# Minibinder design against an Aeromonadaceae glyoxalase-family protein

A tryptophan on a helix is the landmark of this site, which also takes in several strands and the loops beside them. The target is a glyoxalase/bleomycin resistance/dioxygenase family protein from Aeromonadaceae, and the binder is an 88-residue miniprotein with four helices. All structures and binding effects here are computed predictions, so experiments might show something different.

Target sequence, possibly one domain of the protein: MFAFHHVTISVRELDTAEGFYRGLGFVPAYRWQDDEGQLQICHLRLGQALLELYCFRPVDDPELSAMPPWAHGFRLGLRHFALQVDDLDRALNALHGAGMLVDKPSPVKGQTCARYVFILDPDGNSVELLEGPLVEIQRPESDSLGR

Starting binder: SAIEEALDELIPEDRPTIKMNVAHYIPYVMVELLRKGTPEEELVEIIREELVEFAKESGYEDYDEEKVQRLAEAVAEELRALRERRKQ

A model of the two together, with the target as the first chain:
């Protein structure tokens, strides 16, 4: 009875963030703001999924960092979201050529054998790009003792 | 934190995407070393090797060996602190 609806991220400016996510294939679906414009919301659609952008005004900018404090132990909470891509190298080259990446990382291979990489949106939010569909997890072999 | 400071020294600010990818990798290395029960005296060297291999794969081959060592030491110290907290 449940279905996944959206993920929400905070951004400092809706038009800038919308432009970035349109470059990833998202399509604008909805905009709303409160009466005083202190909260602005944008919905972007990618297939059946929605990305919700929140822009609070004023933005407290001097200490803003979207980079999570990963290096200081194991923090609980929502971490990042991921987008599937068919050809990760081609996607990264296109994004870099379009000026959407400050620097171009190289994909790495994860423990599940899927290639992945993180990119940064204009506000420093982490977006994972994962090559191919999620691979069905193989059942551990009951006799894989050769480790 | 010491890990954040060492990471910022290792990877320049003009490479924020690569730096973020390394930052995402660090907790994974720590979890694996905890799971394996890696001996205290091996932590820094194994962490250093994992970070070097990951940085090369991520497209950052122009690293400073001394700064990688300092990052590995900072990660090892955080891992030791985690081990101590779990004893209590």
């Amino acid at each position: 009875m449940f279905a996944f609806h959206h993920v929400t991220i905070s951004v400092r400016e809706l038009d800038t963030a919308e432009g970035f996510y349109r470059g990833l294939g998202f399509v604008p679906a909805y905009r709303w703001q409160d009466d005083e414009g202190q909260l602005q919301i944008c919905h972007l659609r990618l297939g059946q999924a929605l990305l919700e952008l929140y822009c609070f005004r004023p933005v407290d900018d001097p200490e803003l960092s979207a980079m999570p404090p990963w290096a200081h132990g194991f923090r609980l909470g929502l971490r990042h979201f991921a987008l599937q891509v068919d050809d990760l190298d081609r996607a990264l080259n296109a994004l870099h050529g379009a000026g959407m990446l400050v620097d171009k990382p190289s994909p790495v291979k994860g423990q599940t054998c899927a290639r992945y990489v993180f990119i940064l949106d204009p506000d420093g939010n982490s977006v994972e790009l994962l090559e191919g569909p999620l691979v069905e997890i193989q059942r551990p072999e009951s006799d894989s003792l050769g480790r | 934190s010491a890990i954040e400071e060492a990471l910022d020294e290792l990877i320049p600010e003009d490479r924020p995407t690569i730096k973020m990818n390394v930052a995402h990798y660090i907790p994974y290395v720590m979890v694996e070393l905890l799971r394996k029960g890696t001996p205290e005296e091996e932590l820094v060297e194994i962490i250093r090797e994992e970070l070097v291999e990951f940085a090369k794969e991520s497209g950052y081959e122009d690293y400073d060996e001394e700064k990688v060592q300092r990052l590995a030491e900072a990660v090892a110290e955080e891992l030791r602190a985690l081990r101590e907290r779990r004893k209590q």

At the start, binder helix 2 runs across the site from target D103 past F118 to W70 and F74, while helix 3 meets target S106 and V108. Every swap is in the binder. Each mutant is made from the running best, and its swaps are carried forward only if the modelled interaction gets stronger.

## Mutant 1

With I3->W/A23->I, the modelled interaction gets weaker. In helix 1, I3 rests against target A71, which the bulkier tryptophan only grazes. In helix 2, A23 hardly reaches target W70, whereas isoleucine presses against M67, W70 and A71. The extra bulk may fit poorly around this target helix, but either swap could be responsible.

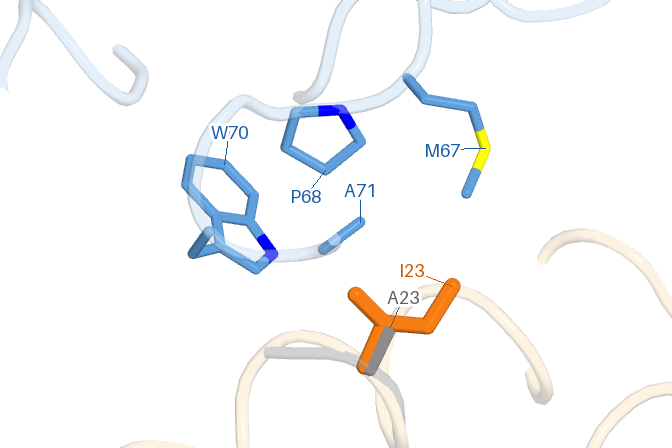
A23->I beside target M67, W70 and A71, with the old side chain gray, the new one orange and target residues blue. Only one of the repeated predictions is pictured each time, with dashes for its possible hydrogen bonds; some don't hold up in repeat predictions, and the text doesn't count them.

## Mutant 2

M20->S/N21->R makes the modelled interaction much weaker. Both positions lie in helix 2, where M20 contacts target M67 and L120, and N21 lies against target F118 and hydrogen-bonds to its backbone. The mutant cannot be placed reliably on the target. Serine gives up nonpolar surface and arginine is much longer than asparagine, so either could upset the fit.

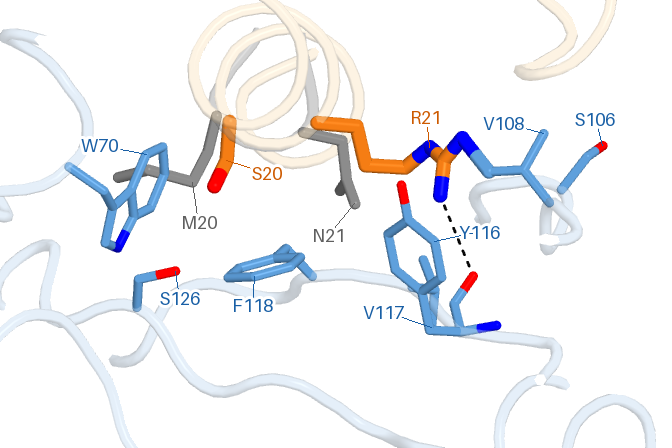
M20->S/N21->R with target W70, V117, F118 and S126.

## Mutant 3

L34->Y/G59->T leaves the modelled interaction about the same. Tyrosine in helix 2 takes over leucine's contact with target F74. In a binder loop, threonine adds a hydrogen bond to target S106, which glycine only brushed. Binder S58 meanwhile trades its backbone-to-backbone bond with S106 for a different hydrogen bond to that residue, perhaps offsetting any gain.

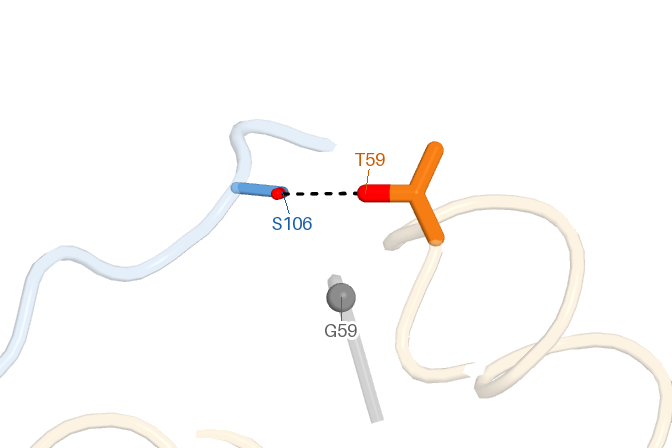
G59->T next to target S106.

## Mutant 4

After G59->R, the modelled interaction is essentially unchanged. The arginine lies against target S106 and binder S1 picks up target W70, but binder S58 loses its backbone pairing with S106. Loop position 59 seems to accept a side chain without profiting from it.

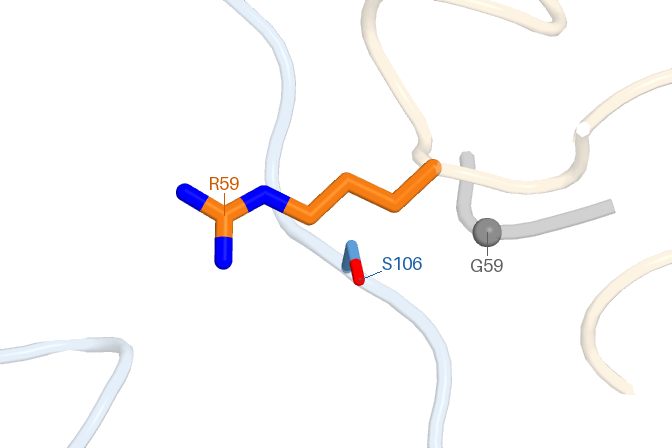
G59->R alongside target S106.

## Mutant 5

The pair H24->T/F54->I weakens the modelled interaction. In helix 2, H24 contacts target W70 and F118 and hydrogen-bonds to S126, while threonine keeps only F118. In helix 3, isoleucine loses F54's hold on target V108, although binder Y25 now meets that residue. Both replacements probably lack the reach of the original rings, and their effects cannot be separated here.

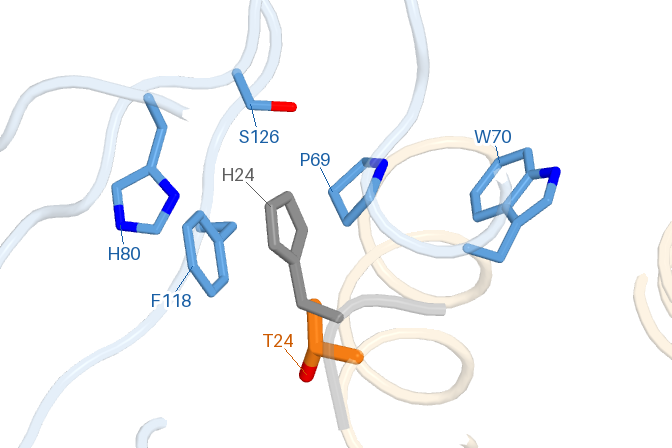
H24->T among target W70, F118 and S126.

## Mutant 6

E4->V/T17->Y brings no real change in the modelled interaction. Valine in helix 1 meets target W70, where glutamate only skimmed P69. In helix 2, tyrosine gives up threonine's side-chain hydrogen bond to target D103 but keeps the backbone one. It also spreads over target L101, V102, I119 and L120, bonding to the backbones of V102 and L120, while binder R15 forms a salt bridge with D103. The contacts do not explain why this brings no benefit.

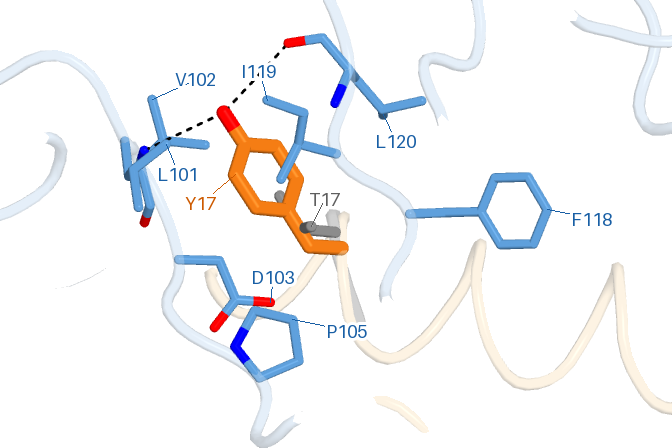
T17->Y with target L101, V102, D103, I119 and L120.

## Mutant 7

P27->I/E57->L gives a weaker modelled interaction. Position 27 in helix 2 shifts from target W70 to G73 and F74. In helix 3, E57 lay against target V108, but leucine finds no lasting partner. Binder S58 also loses its backbone pairing with target S106, while binder M20 gains target S126. Removing a proline may reshape helix 2, though the losses at helix 3 could matter as much.

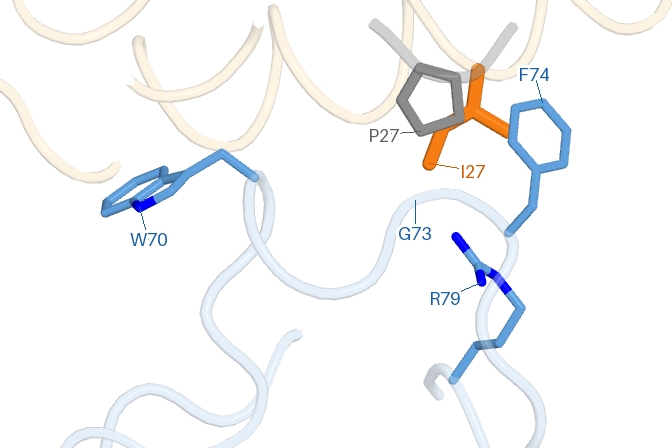
P27->I near target W70, G73 and F74.

## Mutant 8

With F54->L alone, the modelled interaction gets weaker. The phenylalanine ring in helix 3 sits against target V108, which leucine scarcely reaches, and the backbone pairing of binder S58 with target S106 gives way to another hydrogen bond. Leucine is nonpolar too, so the ring's size and shape are probably what count. This agrees with the contact that isoleucine loses in mutant 5.

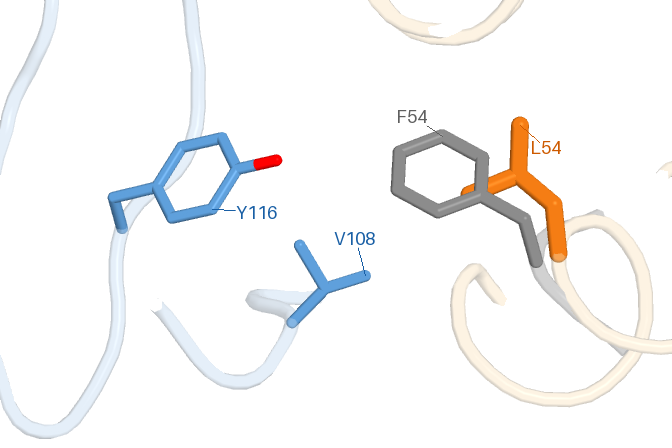
F54->L facing target V108 and Y116.

## Mutant 9

E57->D makes little difference to the modelled interaction. Aspartate keeps the charge but is one carbon shorter, so packing against target V108 dwindles to glancing contact with S106, P107 and V108. The packing from this helix 3 position appears dispensable.

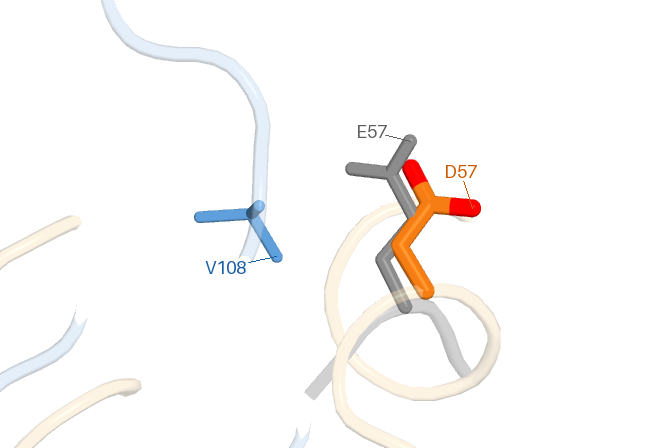
E57->D beside target V108.

## Mutant 10

Under H24->W/M30->N, both in helix 2, the modelled interaction holds steady. Tryptophan leaves target W70 and reaches R79 and H80, while keeping histidine's contact with F118 and a hydrogen bond to S126. Asparagine drops methionine's contact with target F74. A ring bearing a hydrogen-bonding group may be enough at position 24, although a gain and a loss could be cancelling.

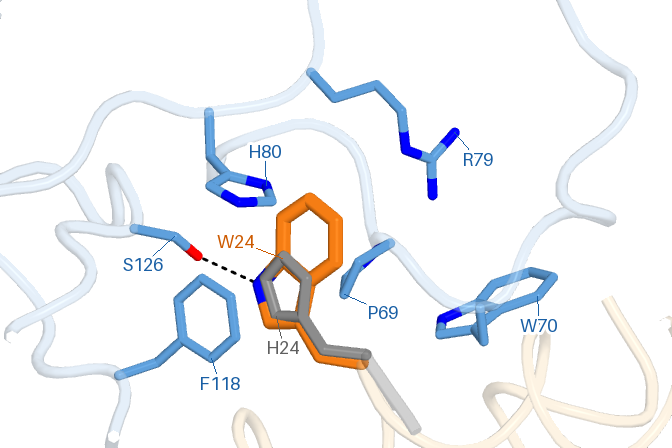
H24->W among target R79, H80, F118 and S126.

## Mutant 11

N21->I/M30->I leaves the modelled interaction far weaker. Isoleucine at 21 fits against target P105, V117 and F118, but its side chain cannot make asparagine's hydrogen bond to the F118 backbone. Binder H24 also loses its bond to target S126, while position 30 still touches target F74. Since losing that F74 contact is tolerated in mutant 10, the likelier cause is covering a polar backbone group without a partner, though neither swap is tested alone.

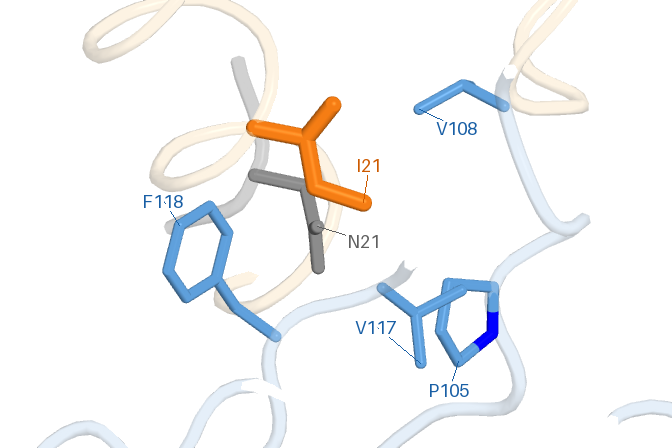
N21->I with target P105, V117 and F118.

## Mutant 12

With P16->L, the modelled interaction gets stronger. At the start of helix 2, proline contacts only target V102. Leucine keeps that contact, reaches target L120 and makes a backbone hydrogen bond to D103. Unlike proline, it has a backbone NH to donate, so both that group and the longer nonpolar side chain may help. This mutant becomes the running best.

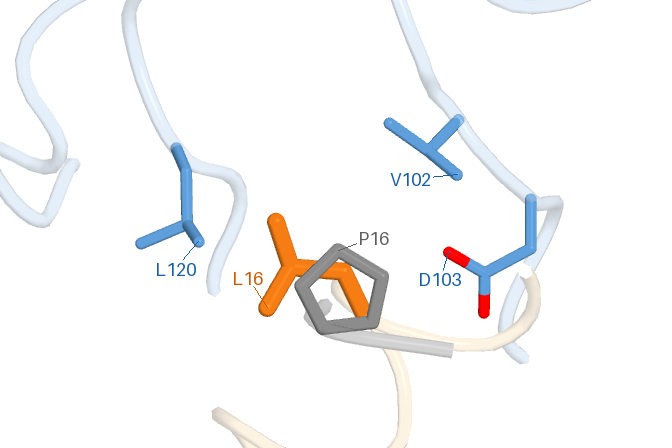
P16->L beside target V102, D103 and L120.

## Mutant 13

L82->V keeps the modelled interaction level with the new running best. The smaller valine in helix 4 still meets target F74, and binder L34 gains contact with the same ring. Either nonpolar side chain seems adequate here, and L82 stays.

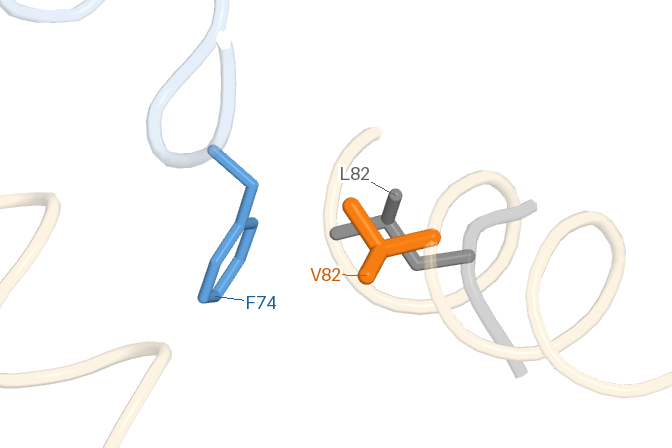
L82->V next to target F74.

## Mutant 14

E4->V/L16->V results in a weaker modelled interaction. Position 4 touches target W70 before and after, and valine at 16 retains target V102, L120 and the backbone bond to D103. Binder A23 loses target P69, but otherwise the contacts explain little. Valine favors helices less than either original residue. Because E4->V is tolerated in mutant 6, suspicion falls tentatively on position 16.

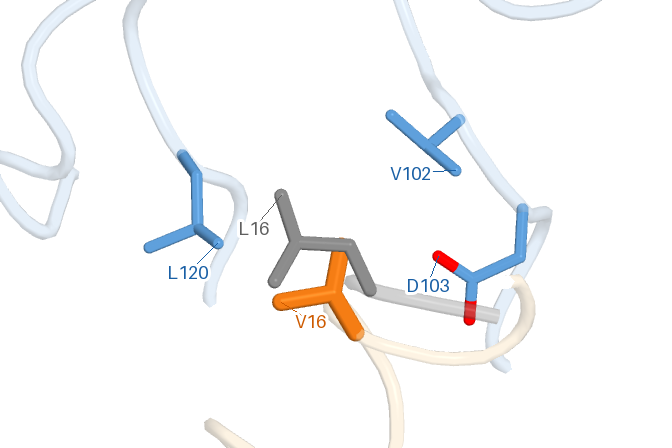
L16->V with target V102, D103 and L120.

## Mutant 15

After I3->V/F54->V, the modelled interaction is much weaker. In the running best, I3 leans on target W70 and F54 on target V108. With both shortened, no dependable bound arrangement emerges. The result fits the need for a large side chain at 54 suggested by mutant 8, although the helix 1 swap may add to the loss.

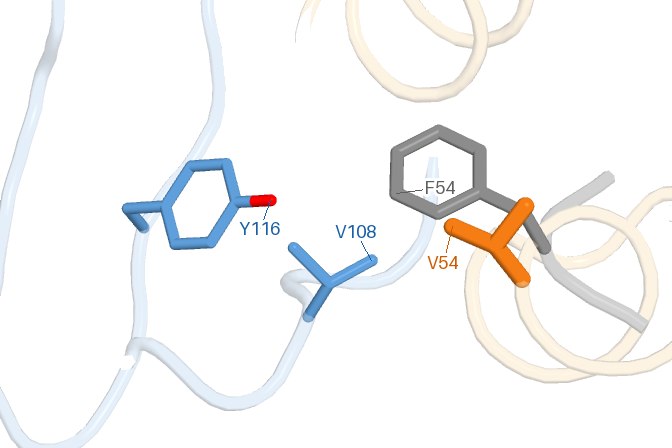
F54->V with target V108 and Y116.

## Mutant 16

T17->L/S58->V strengthens the modelled interaction. Leucine in helix 2 gives up threonine's side-chain bond to target D103, keeps the backbone bond and adds nonpolar contact with L101, I119 and L120. Valine in helix 3 preserves the backbone pairing with target S106 and adds packing on V108. Some contacts lapse, including that of binder L16 with target V102. Covering more nonpolar surface with the backbone bonds intact plausibly explains the gain, but neither swap can claim it alone. Both join the running best.

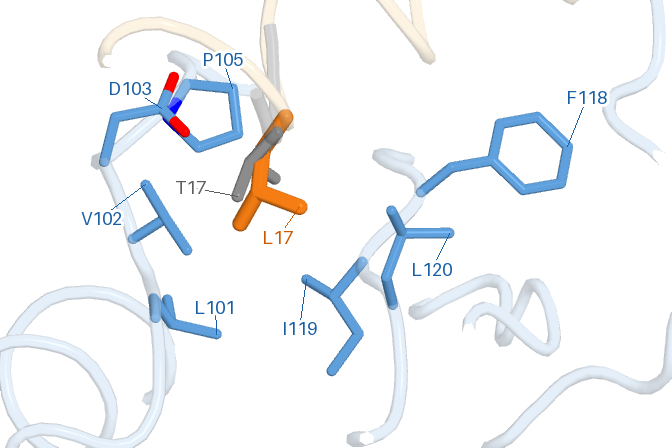
T17->L among target L101, D103, P105, I119 and L120.

## Mutant 17

With N21->Y/M30->L, the modelled interaction weakens sharply. These helix 2 swaps replace the asparagine bonded to the backbone of target F118 and the methionine resting on target F74. The binder's placement becomes too uncertain to assign new contacts. Leucine is a mild substitute for methionine, so the likelier problem is a bulky ring where a small amide fitted.

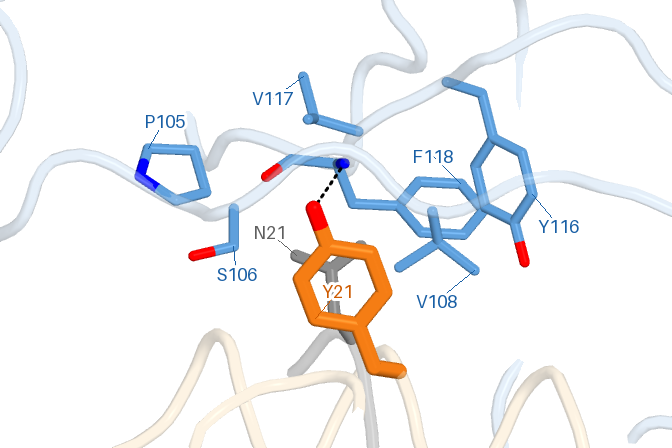
N21->Y with target P105, Y116, V117 and F118.

## Mutant 18

H24->Y/V31->G has no clear effect on the modelled interaction. Like histidine, tyrosine lies against target F118 and hydrogen-bonds to S126, and it also reaches P69. Farther along helix 2, glycine gives up most of valine's contact with target F74. As in mutant 10, a larger polar ring at 24 comes with reduced F74 packing, so compensation remains possible.

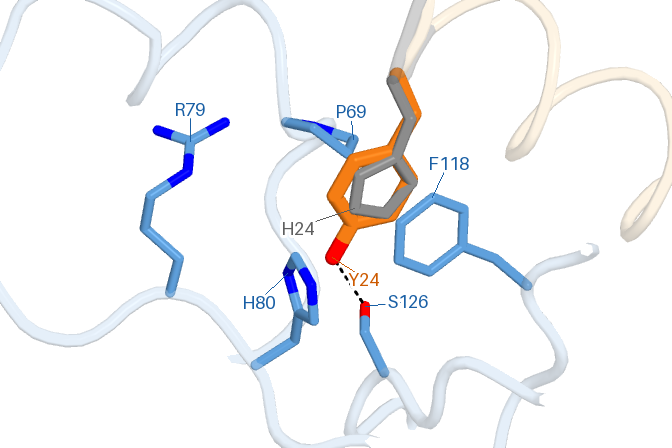
H24->Y near target P69, F118 and S126.

## Mutant 19

R15->K/L17->N yields a modelled interaction of similar strength. At loop position 15, lysine grazes target D103 just as arginine does. Asparagine at 17 loses leucine's packing on target L101 and L120, but hydrogen-bonds to D103 and to the backbones of D103 and L120. Polar bonds can apparently stand in for nonpolar packing here. Neither swap is kept.

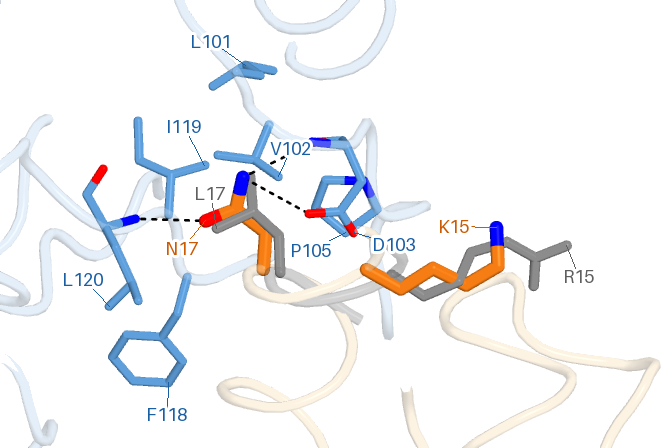
R15->K/L17->N with target D103, P105, I119 and L120.

## The final design

The overall best is mutant 16, which carries P16->L/T17->L/S58->V. Its modelled interaction is stronger than that of the starting binder, and its interface is predicted with confidence.

Final binder: SAIEEALDELIPEDRLLIKMNVAHYIPYVMVELLRKGTPEEELVEIIREELVEFAKEVGYEDYDEEKVQRLAEAVAEELRALRERRKQ

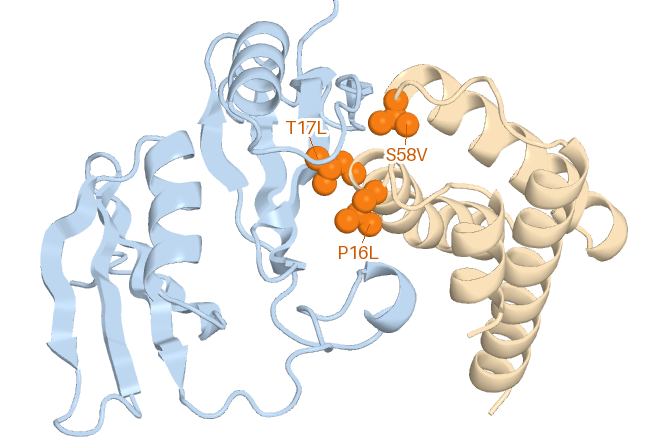
The whole final complex, with the target pale blue, the binder pale orange and the side chains from P16->L/T17->L/S58->V as orange spheres.

## What this target wants from a binder

The predictions favor backbone hydrogen bonds flanked by nonpolar packing. Binder positions 16 to 18, at the start of helix 2, offer their backbone to target D103. Leucine at 16 is the only single swap that strengthens the modelled interaction. Position 17 accepts either a nonpolar side chain that reaches target I119 and L120 or a polar one that bonds to the nearby backbone.

Farther along, the predictions favor asparagine at binder 21, bonded to the backbone of target F118. Every mutant replacing it has a far weaker modelled interaction, though each carries a second swap. Binder 24 suits a ring that can also hydrogen-bond to target S126, whether histidine, tryptophan or tyrosine. In helix 3, the favored design sets F54 and V58 against target V108, with the backbone of V58 paired to target S106.

Binder positions 30, 31, 34 and 82 around target F74 appear more forgiving, as do loop positions 15 and 59. The predictions argue against shrinking binder F54, putting a bulky or nonpolar residue at 21, returning to proline at 16 or, less certainly, using valine there. Extra contact alone does not reliably improve predicted binding.